Target: ATP-binding region ATPase domain protein from Pseudonocardia.

Target sequence: MLVTIHQPRPDELADVREQVREALRDMDIAPDGEVGAAVVIVADELAVNAVTHARTPFAVSVEPRRDEVGREVVRVAVSDGAWSVQGGPETVTDGRPRLGLPMVRGLSVRWGIETRDEGKTVWADVRR

Starting minibinder: SALRRIFEILMEFINSFKRILANGGSGSSAEQIRELFENARRQIREAAKDLDPDEKRFLREIYLAFIFMLKRLAQ

The predicted pose of the binder on its target:
Amino acid sequence: MLVTIHQPRPDELADVREQVREALRDMDIAPDGEVGAAVVIVADELAVNAVTHARTPFAVSVEPRRDEVGREVVRVAVSDGAWSVQGGPETVTDGRPRLGLPMVRGLSVRWGIETRDEGKTVWADVRR
Amino acid sequence: SALRRIFEILMEFINSFKRILANGGSGSSAEQIRELFENARRQIREAAKDLDPDEKRFLREIYLAFIFMLKRLAQ
């Protein structure tokens, strides 16, 4: 599981992409393959959303997971506000808000938003 | 930015492609798809001419992610 912290500025986006590429390599996923590229794009879109709306540092995380039927996915999550690095509870949202990031919807099998008193996390699962 | 315009070109391509397929397999569908593809390639090449090396790397990732999305739509 990789977690990186970024300032809410557009010039941070290149670093977000590079950190995600490094995480993919550590997971034995080629960043220049179709799955790896999909993960980089999802992370970029979620980070752009955080840069546009957050006024706080934000965290980007990338981790391998299995979905409820045992399929391998890569979870990308972006958290803003007063988030905790101690490992918050695992959250899954059944709701599908109308936050239209067309690439995220086209590239992920699931996505969601978890809201807290001090911030939110937007996440998406890309099938490996 | 140039990258956002390239994204918009790709999304427009996919929407047009879906319309051609939804309208049935007329004899002209293959020619329409070929023309649509070549037009998108021209627009992307023009939009990408001033990208720096890091932006060109990201453009390749955008392209690959788009192929990934198209394969999911075909399932």

All structures and binding changes here are predicted by a computational model, not measured.

## Trial 1: Position 61

What does E61→W do in the binder's third helix?

Prediction: Binding is weaker in the model. E61 forms a salt bridge with target R21 and rests against A37 and V40, whereas the tryptophan variant cannot be placed reliably. Lost charge, added bulk or both may be responsible. The starting design remains the reference, the best so far.

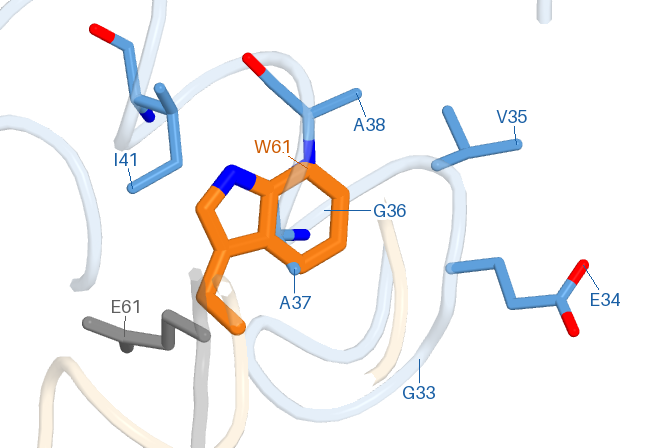
E61→W overlaid on the reference pose, with the old side chain gray, the new one orange and target residues, including A37 and I41, blue. Only one of the repeated predictions is pictured each time, with dashes for its possible hydrogen bonds; the text counts only contacts that most of the models share.

## Trial 2: Position 7

How does F7→Y, adding a hydroxyl in the first helix, fare?

Prediction: Computed binding is essentially unchanged. Phenylalanine touches target M103, while tyrosine hydrogen-bonds to target E45, perhaps an even trade. The reference keeps F7.

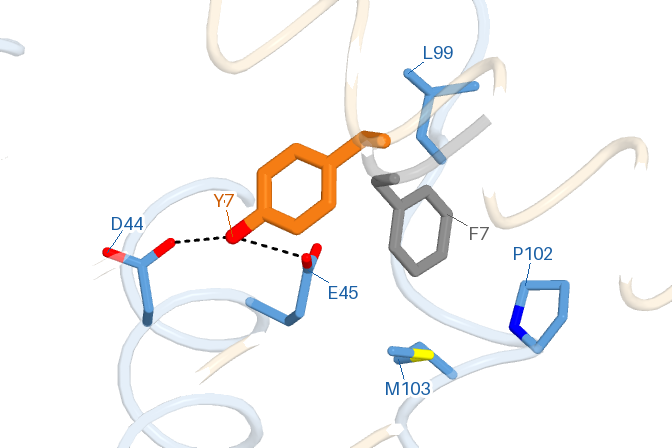
F7→Y near target E45 and M103.

## Trial 3: Position 58

What happens when F58→M replaces a ring with a flexible chain?

Prediction: The calculation disfavors it. From the third helix, F58 covers target R17, V40, I41 and D44. The methionine variant has no dependable docked structure, which suggests that the broad, rigid ring helps seat the binder. F58 stays.

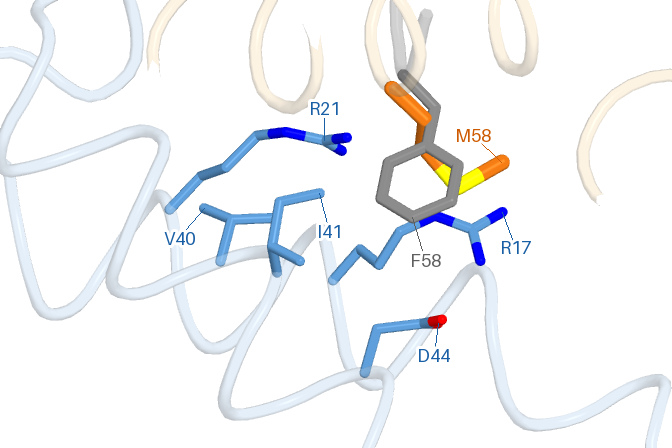
F58→M overlaid on the reference pose, beside target R17, V40, I41 and D44.

## Trial 4: Positions 7 and 64

What comes of F7→K + L64→I?

Prediction: The pair is favored by the calculation and makes the new reference. Where F7 touched target M103, K7 forms a salt bridge with target D44. In the third helix, I64 meets target D32, E34 and A37, as leucine did. Binder A65 loses contact with target I41, and binder F68 with target A38 and V126. The new charge pair may outweigh these losses, but neither mutation is tested alone.

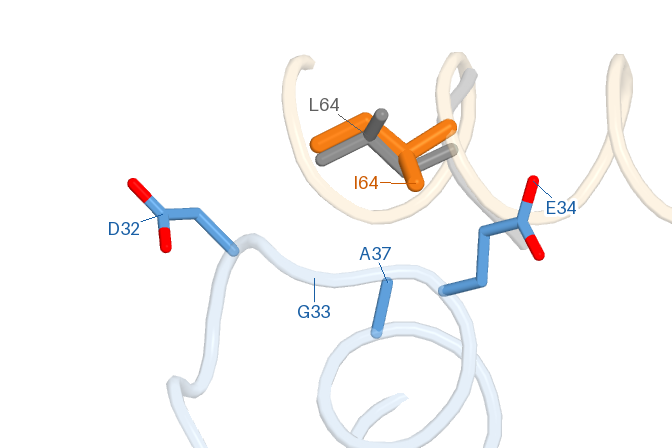
L64→I beside target D32, E34 and A37.

## Trial 5: Positions 44 and 68

How do two smaller side chains, I44→A + F68→I, compare?

Prediction: Modelled binding is stronger, and both mutations carry forward. Position 44, in the binder's second helix, has no persistent target contact before or after. In the third helix, F68 touches target E34, while I68 also reaches L107. That hydrophobic contact may help, though an indirect effect of A44 is possible too.

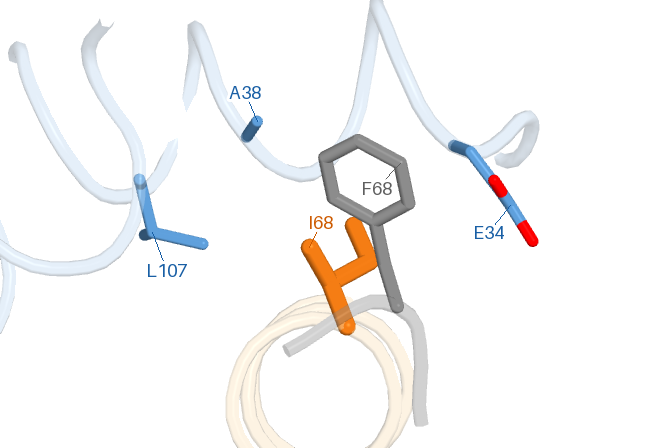
F68→I near target E34, A38 and L107.

## Trial 6: Positions 64 and 68

What about two aromatic residues, I64→W + I68→Y?

Prediction: This variant is less likely to bind, by the model. W64 keeps the isoleucine's partners, adding target G33 and a hydrogen bond to the D32 backbone. Y68 adds target A38, V126 and a hydrogen bond to the R127 backbone. These gains do not explain the result, although large rings may be costly to accommodate. Both isoleucines stay.

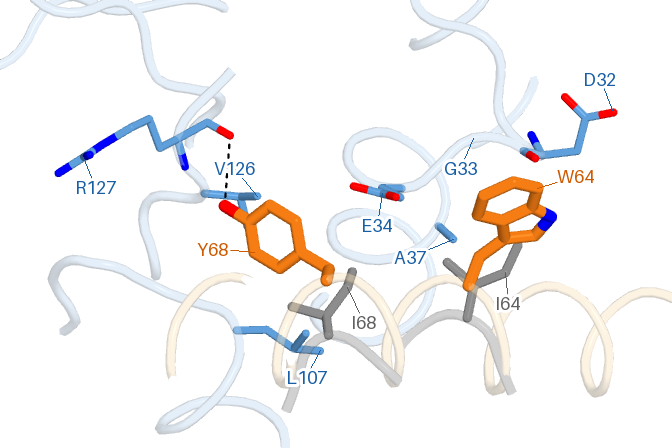
I64→W + I68→Y with target D32, E34, L107, V126 and R127.

## Trial 7: Position 57

Does R57→K, exchanging positive residues in the third helix, matter?

Prediction: The mutation is computed to be unfavorable, so R57 stays. Both side chains form a salt bridge with target E18 and lie against the like-charged R21. Binder R60 even gains a salt bridge to target D32, so the contacts leave the decline unexplained.

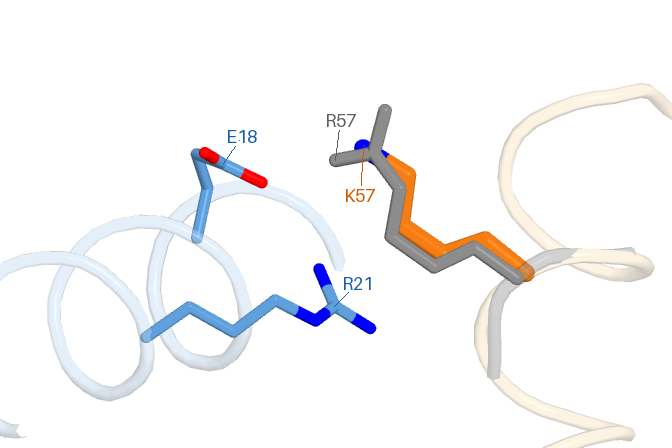
R57→K beside target E18 and R21.

## Trial 8: Position 65

What follows when A65→G removes a methyl group from the third helix?

Prediction: Computed binding improves, and G65 enters the reference. In the current model, A65 sits against target I41 and L107. Glycine only grazes them, and binder I62 also loses contact with target I41. Glycine usually destabilizes helices, but here the extra room might let neighboring side chains settle better.

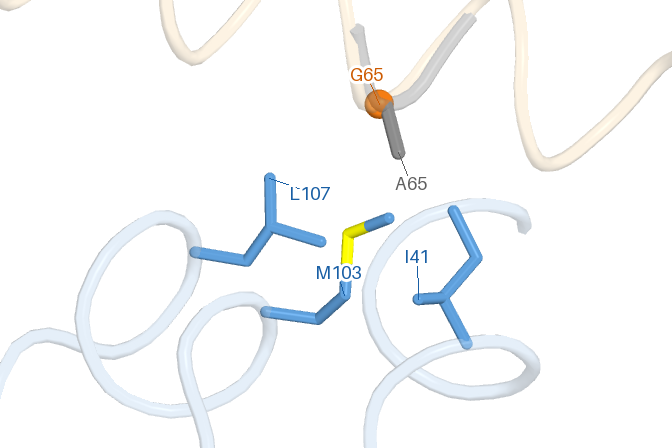
A65→G facing target I41, M103 and L107.

## Trial 9: Position 61 again

How does a shorter acid, E61→D, perform?

Prediction: Binding is about the same in the model, and E61 stays. Aspartate preserves the salt bridge to target R21 and the contacts with A37 and V40, adding I41. Set beside the tryptophan result, this suggests that a modestly sized acid matters more than its exact length.

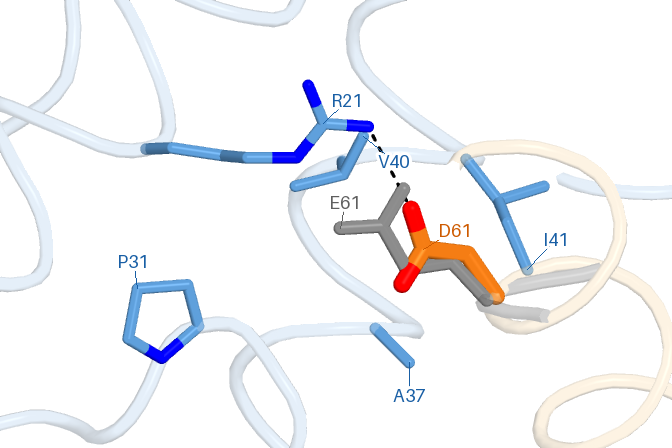
E61→D with target R21, A37, V40 and I41.

## Trial 10: Positions 12 and 21

What do E12→D + L21→V do in the binder's first helix?

Prediction: The calculation has no clear preference, so neither is kept. Neither position engages the target consistently, before or after, which may explain why these conservative swaps matter little.

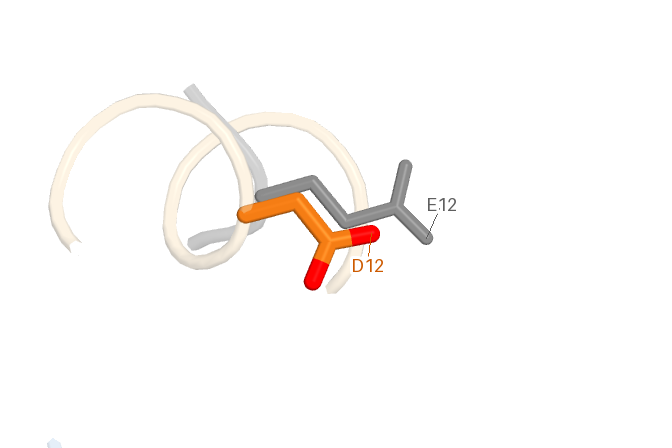
E12→D, with no target residue near enough to show.

## Trial 11: Positions 69 and 72

What is the effect of M69→T + R72→W, late in the third helix?

Prediction: Modelled binding is reduced, and the reference stands. M69 spans target M103, G106 and L107; threonine reaches only M103, hydrogen-bonding to its backbone. R72 hydrogen-bonds to the backbone of target G106 and L107, whereas tryptophan merely leans on G106. Binder K7 also loses a contact with target M103, and binder K71 its salt bridge to target E34. Long, flexible side chains may suit this patch, but either mutation could be responsible.

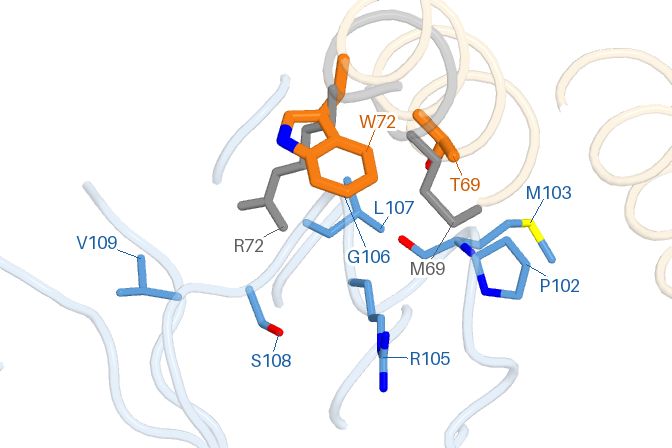
M69→T + R72→W near target M103, G106 and L107.

## Trial 12: Position 54

What happens when D54→L replaces an acid early in the third helix?

Prediction: Computed binding holds roughly level, and leucine is not adopted. D54 touches target A14 and forms salt bridges with R17 and R21. Leucine makes no lasting contact, and the binder shifts on the target. Those bridges apparently bring little net benefit.

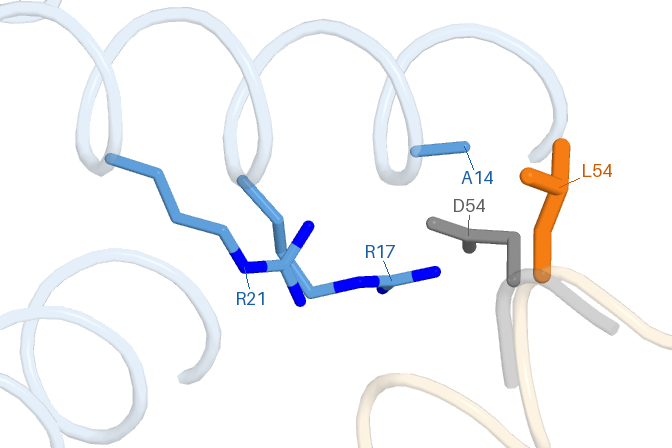
D54→L near target A14, R17 and R21.

## Trial 13: Position 68 again

How does I68→F, restoring the original ring, fare?

Prediction: The model finds binding about equally likely, so I68 stays. Phenylalanine keeps the contact with target L107 but loses E34. Either hydrophobic residue seems acceptable in this background, a caution against crediting I68 alone for trial 5.

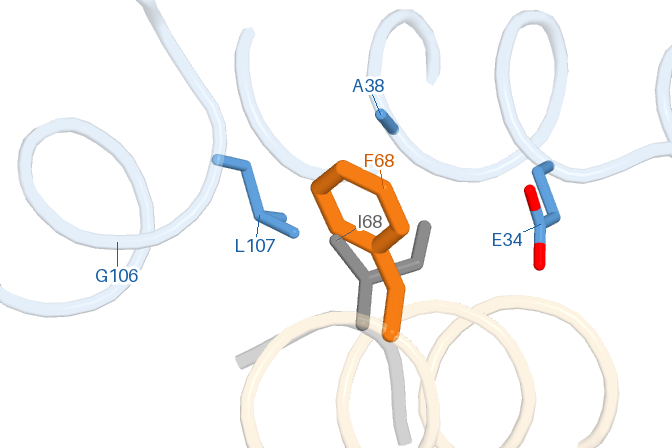
I68→F beside target E34 and L107.

## Trial 14: Position 57 again

What does R57→K do now that the reference carries G65?

Prediction: This time computed binding is essentially unchanged, and R57 remains. Lysine again keeps the salt bridge to target E18 and the contact with R21, and now also approaches the positive R25. The contacts do not explain the difference from trial 7, but the cost of a swap may depend on the surrounding design.

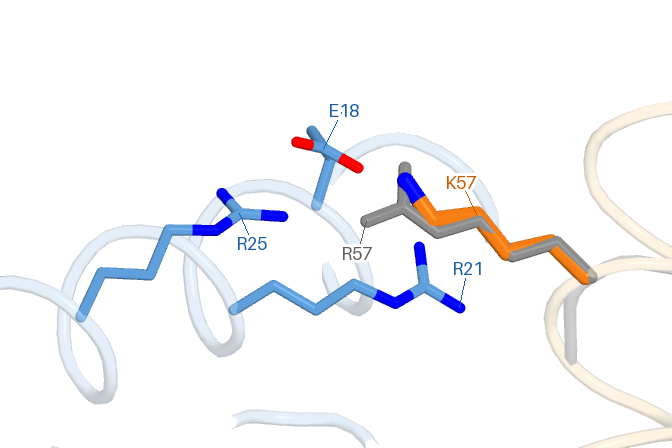
R57→K with target E18, R21 and R25.

## Trial 15: Position 54 again

What comes of trimming the aspartate with D54→A?

Prediction: The calculation favors it, and A54 joins the reference. The salt bridges to target R17 and R21 disappear, and alanine only brushes A14 and R17. Salt bridges may not repay the cost of stripping water from charges, and alanine suits helices. Since leucine also removes the charge but brings no gain, small size may matter too.

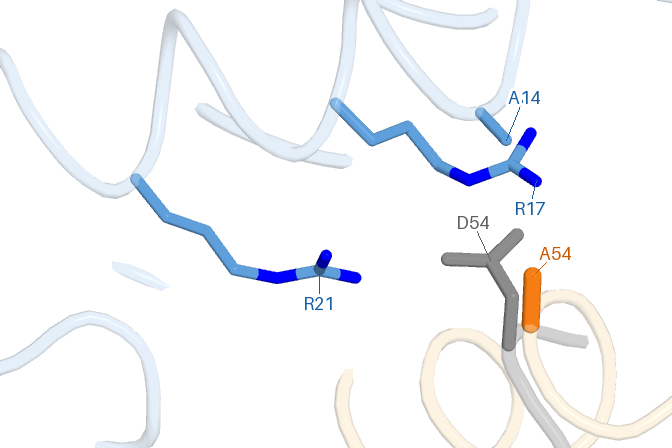
D54→A near target A14, R17 and R21.

## Trial 16: Positions 28 and 54

How does S28→P + A54→D compare?

Prediction: Modelled binding is weaker, so the reference is retained. D54 regains its contact with target A14 and its bridges to R17 and R21, while binder E61 loses target I41. Position 28, in the binder's second helix, has no stable target contact either way. The result agrees with trial 15, although proline's constraint on the backbone could contribute.

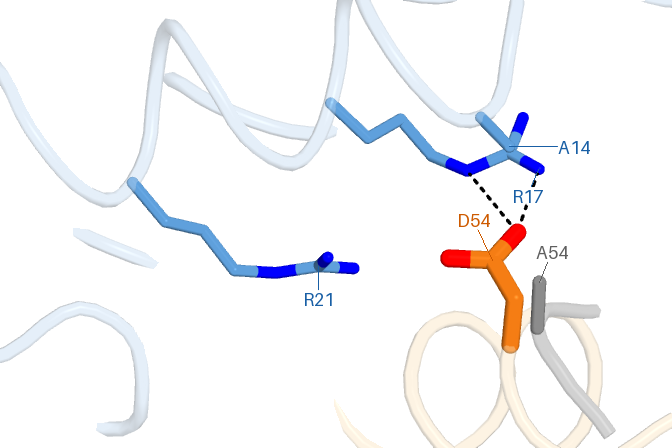
A54→D near target A14, R17 and R21.

## What this target wants

The best design comes from trial 15 and carries F7→K + I44→A + D54→A + L64→I + A65→G + F68→I. Its predicted binding is far stronger than the starting design's, and its interface is modelled with confidence.

Final sequence: SALRRIKEILMEFINSFKRILANGGSGSSAEQIRELFENARRQAREAAKDLDPAEKRFLREIYIGFIIMLKRLAQ

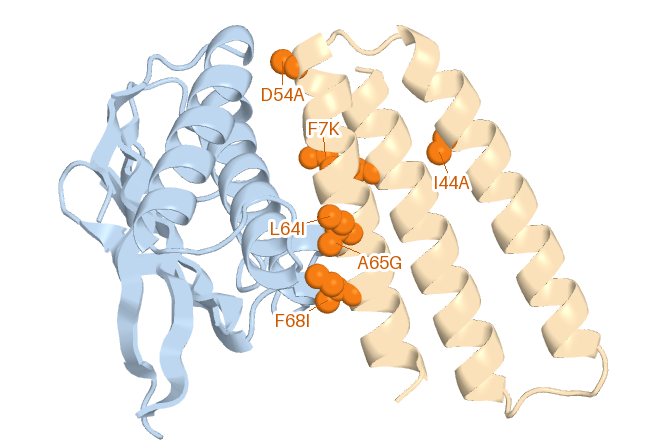
The final complex, with the target pale blue, the binder pale orange and side chains that differ from the start as orange spheres.

The predictions favor an interface carried by the binder's third helix. At one end, they favor phenylalanine at 58 over target V40 and I41, an acid at 61 facing target R21, and a positive residue at 57 facing target E18, with arginine the safer choice. Further along, binder I64 meets target A37, isoleucine or phenylalanine at 68 covers target L107, and binder M69 lies across target M103, G106 and L107.

Polar contacts complete the modelled site: binder K71 with target E34, binder R72 with the target G106 backbone, and binder K7 with target D44. Binder M11 adds a hydrophobic contact with target P102.

The calculation prefers small residues at binder positions 54 and 65, alanine and glycine respectively, even at the expense of contacts. It disfavors tryptophan at 61, methionine at 58, and the binder pairs W64 with Y68 and T69 with W72.